Scientist: The target is a cupin domain-containing protein from Myxococcota, and the chain used here may be only one domain of it. The binder is a nanobody. Here are the two sequences we start from.
Target: MQIGHGPPSRRQAMFGGHGEVLVWDLLAGQPAAPFTSVLSCVLEAGGHVGRHVQQRDSEIVVGLTGCGEATVDGRAQPFGPGTVVFLPFRSTLELRNERADAPLRYLIVKATPAASEPKPAPARDDEPPER
Starting nanobody: EVQLVESGGGLVQPGGSLRLSCAASGSIFNITFMAWYRQAPGKGRELVAGIFDTGKTVYADSVKGRFTISRDNAKNTLYLQMNSLRPEDTAVYYCAFKAGGGDYKKGTDYWGQGTLVTVSS

This is the structural model for those sequences.
Amino acid sequence: MQIGHGPPSRRQAMFGGHGEVLVWDLLAGQPAAPFTSVLSCVLEAGGHVGRHVQQRDSEIVVGLTGCGEATVDGRAQPFGPGTVVFLPFRSTLELRNERADAPLRYLIVKATPAASEPKPAPARDDEPPER
Amino acid sequence: EVQLVESGGGLVQPGGSLRLSCAASGSIFNITFMAWYRQAPGKGRELVAGIFDTGKTVYADSVKGRFTISRDNAKNTLYLQMNSLRPEDTAVYYCAFKAGGGDYKKGTDYWGQGTLVTVSS
Repeated sequence: MQIGHGPPSRRQAMFGGHGEVLVWDLLAGQPAAPFTSVLSCVLEAGGHVGRHVQQRDSEIVVGLTGCGEATVDGRAQPFGPGTVVFLPFRSTLELRNERADAPLRYLIVKATPAASEPKPAPARDDEPPER
Repeated sequence: EVQLVESGGGLVQPGGSLRLSCAASGSIFNITFMAWYRQAPGKGRELVAGIFDTGKTVYADSVKGRFTISRDNAKNTLYLQMNSLRPEDTAVYYCAFKAGGGDYKKGTDYWGQGTLVTVSS
């Protein structure tokens, strides 16, 4: 794993929020079925990833450092080191960094949904680039 | 074009107080975050205090207990009460209102031009 090695993608105001998210794609395009994505992420101090639906995958989000709030299907919970959030296909997520002076660091693992779930429509053109 | 206008900056002695105000020149919809940033000479801009649309506030550790952020929801006006000011608080203070875009679209950041706060004997 090469967290922090090489330049990240820099994304602003994800999903109608605010602030910068730095994203490292740890799979780097390698096939890893059933996993579709492993991302290392940094949400800037005071930043906000807006509410969005898991349209393609199920997702696990793991807190690494910092202090924030994750809202899953409208229910807010603390999010920080060691927090593990499971987001089934079609659930919603919103993240806030509740520190003014420290980043919120986390991992995202995405995988294809269970075979019993219908696959969603392809991502819309107005959806921010993100897996 | 909507502009943010800060007021309340100036020269103050150590231990003194100032109250900064920030108002928009027009309507801004879907504000999700209102904040004060500052930039001291030779340093990068830092978040000083912020208030989310949920009502939760955040403060840099260096100002906790001395600064209080507040807002007037009816007028989209943001305030920063600064007490027990120290020379290291000297900076240009910037107001920012951050509005969500809705429907997965990017939001819009609004910035003031800044107001200088100088804390000096």
Where does the nanobody sit?

Colleague: On a patch built from several target segments: the loop around Phe15 to His18, strand residues such as Gly46, His52 and Arg96, the loop from Glu98 to Asp101, and an acidic stretch near Asp126. Residues are numbered sequentially along each chain. In the starting model, the binder's Phe33 (CDR1), Phe52 (CDR2) and Lys98 (CDR3) pack against target His18. Binder Asp53 pairs with target Arg96, Lys56 with Glu69 and Glu98, and Asp61 with Arg99. Binder Tyr104, in CDR3, lies against Phe15, His52 and Pro128. The structures and the binding effects are all computed estimates, and only experiments could confirm them.

Scientist: The first variant pairs Phe52Tyr with Asp103Tyr. Phe52 packs on target His18, Gly46 and Arg96, while Asp103 in CDR3 only grazes Asp126. What happens?

Colleague: It comes out far behind in the prediction, so the starting design remains the working design. The model no longer places the binder confidently, so there are no new contacts to trust. Phe52Tyr adds a polar hydroxyl to a nonpolar ring, which may suit this spot poorly, but the pair can't be separated.

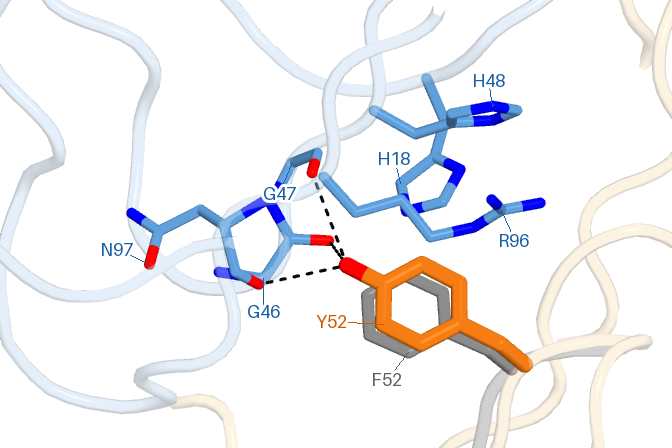
Close-up of Phe52Tyr, with the old side chain in gray, the new one in orange and target residues, including His18, Gly46 and Arg96, in blue. These views use one predicted model apiece and draw its polar contacts as dashes; the text follows the consensus of the predictions, so the two can differ.

Scientist: Next is Gly100Ser, alone. Gly100 is in CDR3 and has only slight contact with target Gly16. Does a small hydroxyl matter there?

Colleague: This variant comes out ahead in the prediction, and Ser100 is carried forward. Its side chain now hydrogen-bonds to the backbone of target Gly16. Glycine has no side chain to do that, which probably accounts for the gain.

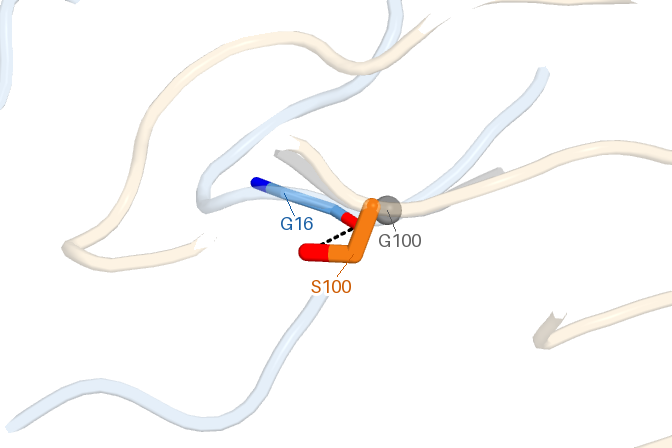
Close-up of Gly100Ser beside target Gly16.

Scientist: Now Val58Tyr with Tyr104Ser. Val58, at the end of CDR2, packs on target Glu98 and Ala100, and Tyr104 packs on Phe15, His52 and Pro128. One position gains a ring and the other loses one.

Colleague: Far behind in the prediction, with no reliable placement of the binder. The working design keeps Val58 and Tyr104. Serine is too small to replace the broad contact of Tyr104, a likely part of the loss, though Val58Tyr may contribute too.

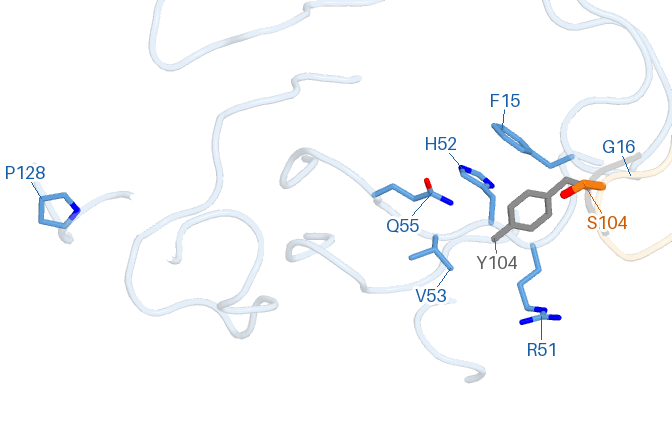
Close-up of Tyr104Ser, with target residues including Phe15, His52 and Pro128.

Scientist: What about Phe52Met with Lys98Gln? Phe52 still touches His18, Gly46 and Arg96 on the target, and Lys98 packs on His18.

Colleague: That variant also comes out far behind, and neither substitution is kept. Its modelled pose is too uncertain to read contacts from. Methionine is nonpolar but has no aromatic ring, so the ring itself may matter at 52. The change at Lys98 clouds that reading.

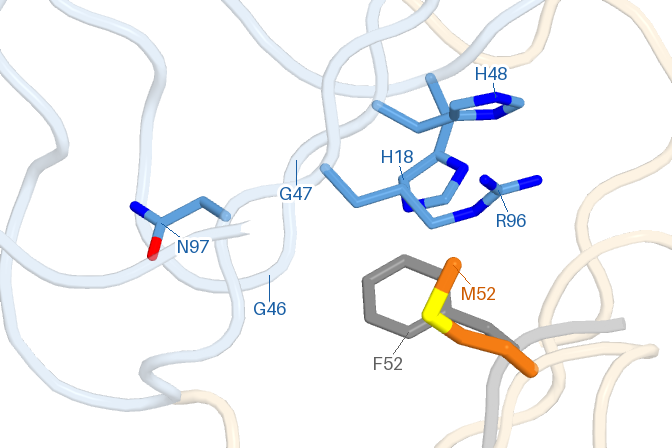
Close-up of Phe52Met, laid onto the earlier design's pose, near target His18, Gly46 and Arg96.

Scientist: Then Phe52Asn with Lys56Arg, both in CDR2. The first replaces the same packing residue. The second keeps the positive charge of Lys56, which pairs with target Glu69 and Glu98.

Colleague: The prediction puts it far behind, again without a dependable pose, so Phe52 and Lys56 stay. Asparagine is small and polar, a poor stand-in for a nonpolar ring. Whether arginine is acceptable at 56 can't be told from this pair.

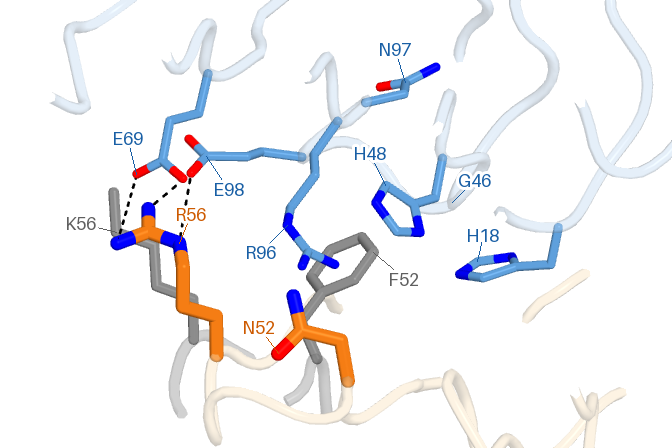
Close-up of Phe52Asn and Lys56Arg, with target residues including His18, Glu69, Arg96 and Glu98.

Scientist: Suppose both aromatics become tyrosine: Phe33Tyr and Phe52Tyr. Phe33 packs on target His18, next to the patch Phe52 covers.

Colleague: Far behind once more, and the working design is unchanged. The model gives no trustworthy arrangement. Two added hydroxyls make this region more polar, which may be the problem, but the variant doesn't show which one matters more.

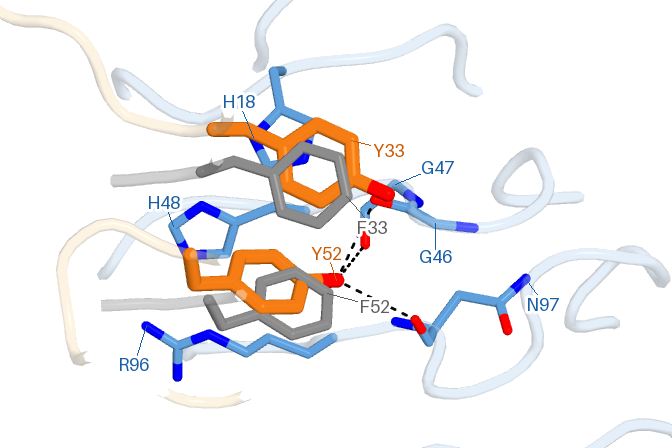
Close-up of Phe33Tyr and Phe52Tyr, with target residues including His18, Gly46 and Arg96.

Scientist: Phe33Leu with Lys106Arg, then. Phe33 has its His18 contact, and Lys106, late in CDR3, packs on target Ala13.

Colleague: It comes out behind in the prediction, though less severely, and isn't adopted. Leu33 still packs on His18, Arg106 adds a side-chain hydrogen bond to the backbone of Gln12, and binder Thr32 gains one to His18. The contact list therefore doesn't explain the loss. Leucine's lack of an aromatic ring is one possible reason.

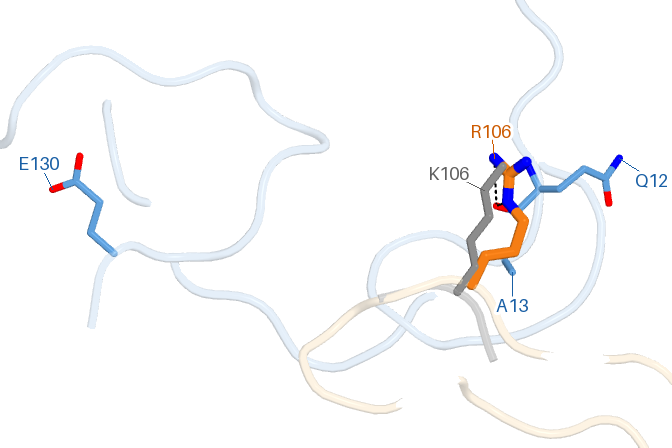
Close-up of Lys106Arg near target Gln12, Ala13 and Glu130.

Scientist: Lys105Arg is a single substitution in CDR3. Lys105 makes only marginal contact with target Gly16.

Colleague: The two designs come out level in the prediction, so Lys105 stays. Arg105 touches Gly16 just as lightly. With the charge kept and so little contact, a neutral result is unsurprising.

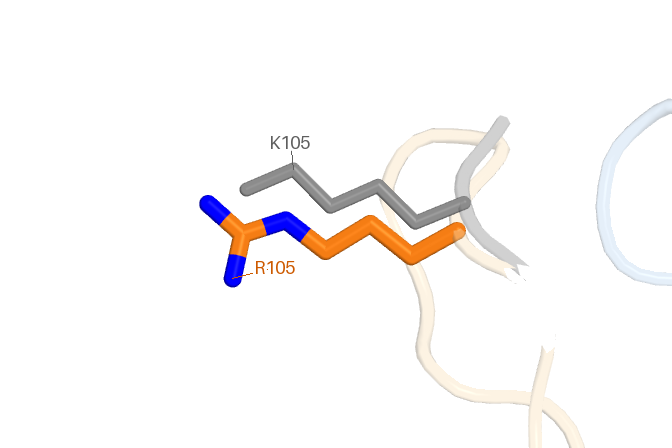
Close-up of Lys105Arg, with no target residue near enough to be drawn.

Scientist: And Thr32Leu on its own? Thr32, in CDR1, lightly touches target His18 and His48.

Colleague: No real difference: it comes out level and isn't carried forward. Leu32 does pack on Gly17, His18 and His48, as its larger nonpolar side chain would allow. But binder Phe52 loses its packing on His18, so the gain may be offset.

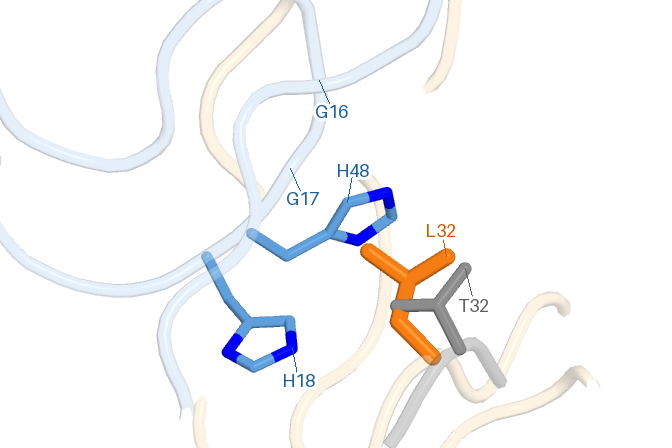
Close-up of Thr32Leu, with target Gly16, Gly17, His18 and His48.

Scientist: Thr54Tyr comes with Tyr59Ile. Thr54, in CDR2, skims target Arg96, and Tyr59 skims Ala100.

Colleague: It comes out far behind in the prediction, and both old residues remain. Yet Tyr54 gains hydrogen bonds to Glu69 and Glu98 and packs on Glu69 and Arg96, while Ile59 still only skims Ala100. Elsewhere, Phe52 loses His18 and Lys56 loses its salt bridge with Glu69. Those losses may count, but the contacts don't fully explain so large a drop.

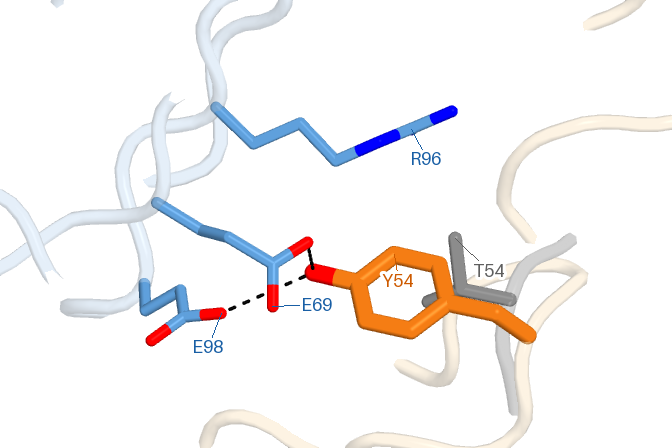
Close-up of Thr54Tyr, with target Glu69, Arg96 and Glu98.

Scientist: Next, Thr54Ser with Ser100Pro. Thr54 has that slight Arg96 contact, and Ser100 hydrogen-bonds to the backbone of target Gly16.

Colleague: Far behind, with the pose no longer confident, so Thr54 and Ser100 stay. Proline has no hydroxyl to replace serine's hydrogen bond, a plausible cause, but Thr54Ser isn't tested separately.

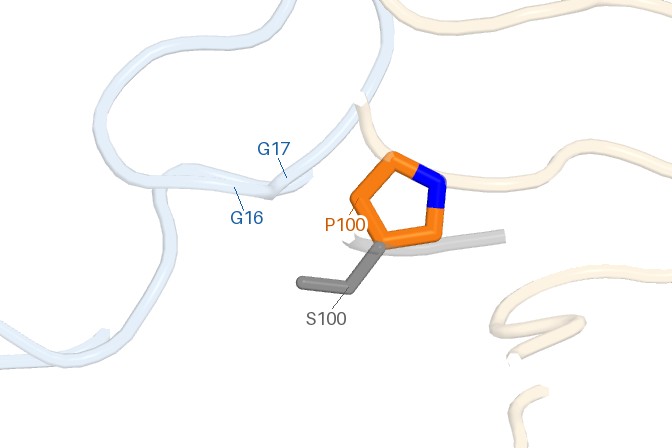
Close-up of Ser100Pro, with target Gly16 and Gly17.

Scientist: Thr32Leu returns, now with Val58Ile. Thr32 grazes His18 and His48, and Val58 packs on target Glu98 and Ala100.

Colleague: This pair comes out ahead in the prediction, and the working design now carries Leu32 and Ile58. Leu32 packs on Gly17, His18 and His48. Ile58 keeps the contacts of Val58, and Phe52 trades His18 for Glu98. Since Thr32Leu alone made no difference, the gain may come from isoleucine's slightly larger nonpolar side chain or from the combination.

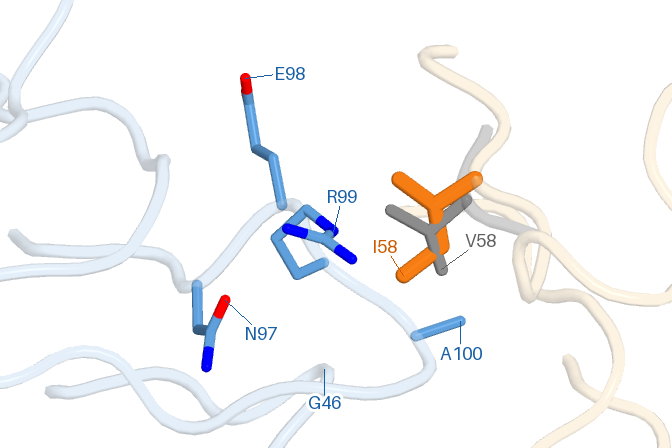
Close-up of Val58Ile, with target residues including Glu98, Arg99 and Ala100.

Scientist: Tyr59His and Asp103Gly come next. Tyr59 lightly touches target Ala100, and Asp103 sits at the edge of Asp125 and Asp126.

Colleague: The prediction places this variant ahead, and both substitutions are carried forward. His59 still makes only light contact with Ala100. Gly103 brushes Phe15, Gly16, Arg124 and Asp126, and Tyr104 gains a side-chain hydrogen bond to the backbone of Val53. Removing a negative charge beside two target aspartates may help, but the credit can't be divided between the two changes.

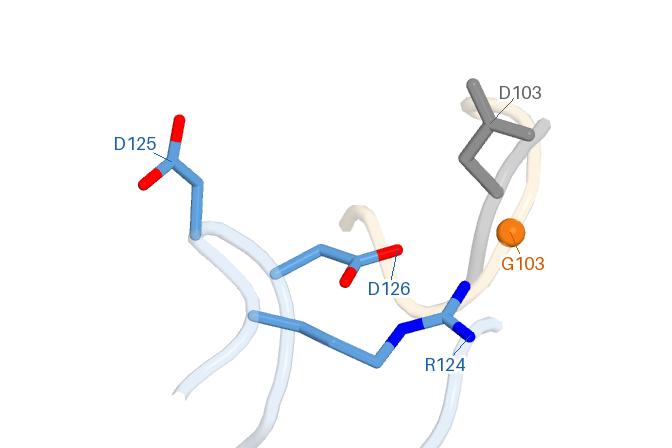
Close-up of Asp103Gly, with target Arg124, Asp125 and Asp126.

Scientist: Would Gly103Phe use that space better? Gly103 has only light contacts with Phe15, Gly16, Arg124 and Asp126.

Colleague: It comes out about level, so Gly103 stays. Phe103 packs on Pro128 and Pro129, and nearby binder residues gain packing too. Tyr104, however, loses its backbone-to-backbone hydrogen bond with Gly16. Gains and losses may roughly cancel.

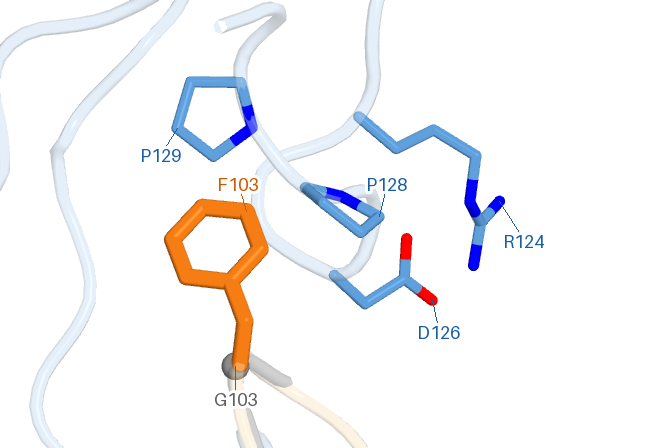
Close-up of Gly103Phe, with target Arg124, Asp126, Pro128 and Pro129.

Scientist: Asp53Lys is a single substitution in CDR2, where Asp53 forms a salt bridge with target Arg96.

Colleague: That comes out far behind in the prediction, without a confident pose, and Asp53 is retained. Lysine puts a positive charge where a negative one paired with arginine, so attraction likely becomes repulsion. No second substitution confuses this case.

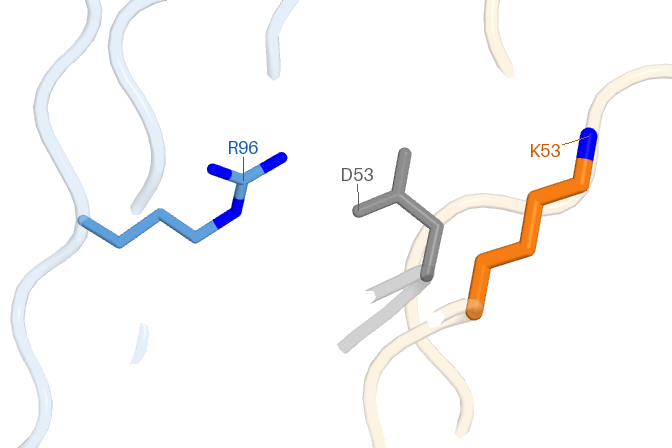
Close-up of Asp53Lys, laid onto the earlier design's pose, near target Arg96.

Scientist: Gly102Ser is also alone. Gly102, in CDR3, only brushes target Asp126.

Colleague: It comes out behind, and Gly102 stays. Ser102 has no steady contact with the target, and neighboring Tyr104 loses its packing on Phe15 and His52 and its backbone hydrogen bond with Gly16. Even a small added side chain may disturb the loop that positions Tyr104.

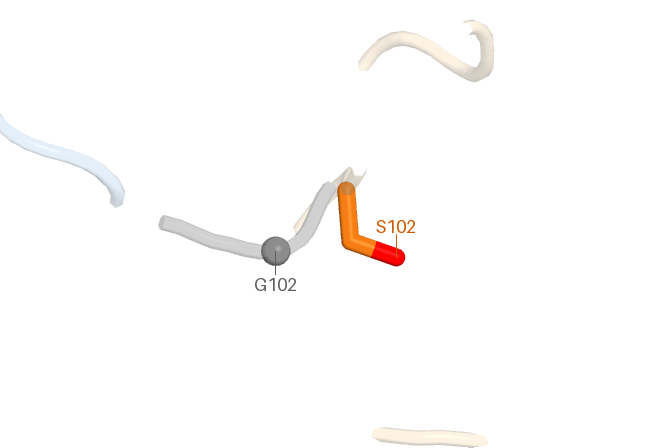
Close-up of Gly102Ser, with no target residue near enough to be drawn.

Scientist: And Phe33Val with Ser100Gly? Phe33 packs on target His18, while Ser100 now touches Gly16 only lightly.

Colleague: Far behind in the prediction, with no confident placement, so neither change is kept. Valine is smaller than phenylalanine and has no ring, so it probably covers His18 less well. Ser100Gly also reverses an earlier gain, so the blame can't be assigned to one position.

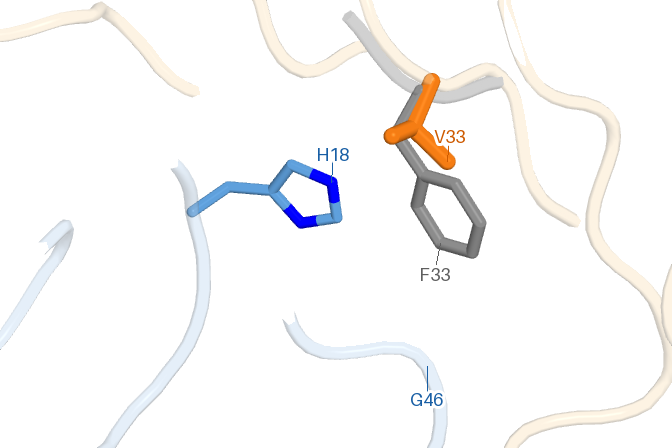
Close-up of Phe33Val, laid onto the earlier design's pose, near target His18 and Gly46.

Scientist: Which design is best overall, then?

Colleague: The one carrying Thr32Leu, Val58Ile, Tyr59His, Gly100Ser and Asp103Gly. It comes out far ahead of the starting nanobody in the prediction, and its modelled interface is confident.
Best design: EVQLVESGGGLVQPGGSLRLSCAASGSIFNILFMAWYRQAPGKGRELVAGIFDTGKTIHADSVKGRFTISRDNAKNTLYLQMNSLRPEDTAVYYCAFKASGGGYKKGTDYWGQGTLVTVSS

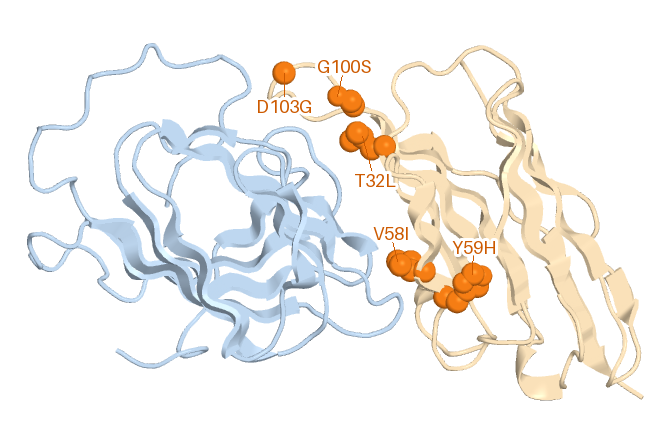
The whole final complex, with the target in pale blue, the binder in pale orange and the side chains that differ from the start as orange spheres.

Scientist: What does this target want from a binder?

Colleague: The predictions favor phenylalanine at 33 and 52, against the patch around His18, Gly46 and Arg96. Tyrosine, methionine and asparagine at 52 all come out far behind, though always with a partner substitution. Replacements at 33 also fall behind, again only in pairs.

The clearest charge lesson is at 53: keep an acid facing Arg96, and avoid a positive charge. Lys56 suits the nearby glutamates, but its own contribution isn't isolated.

At 58, a branched nonpolar side chain fits beside Glu98 and Ala100, with isoleucine favored alongside Leu32. Tyr104 appears to anchor CDR3 through broad contact, though its only replacement was also paired. Around it, the predictions favor glycine at 102 and serine at 100. At 103, near the target's acidic stretch, glycine is favored over aspartate in a paired change, and phenylalanine does about as well as glycine.

Finally, more contacts don't guarantee a better prediction: Thr54Tyr with Tyr59Ile gains several and still falls far behind. What to avoid is polar or undersized replacements at the aromatic positions, reversed charge at 53, and added bulk at 102.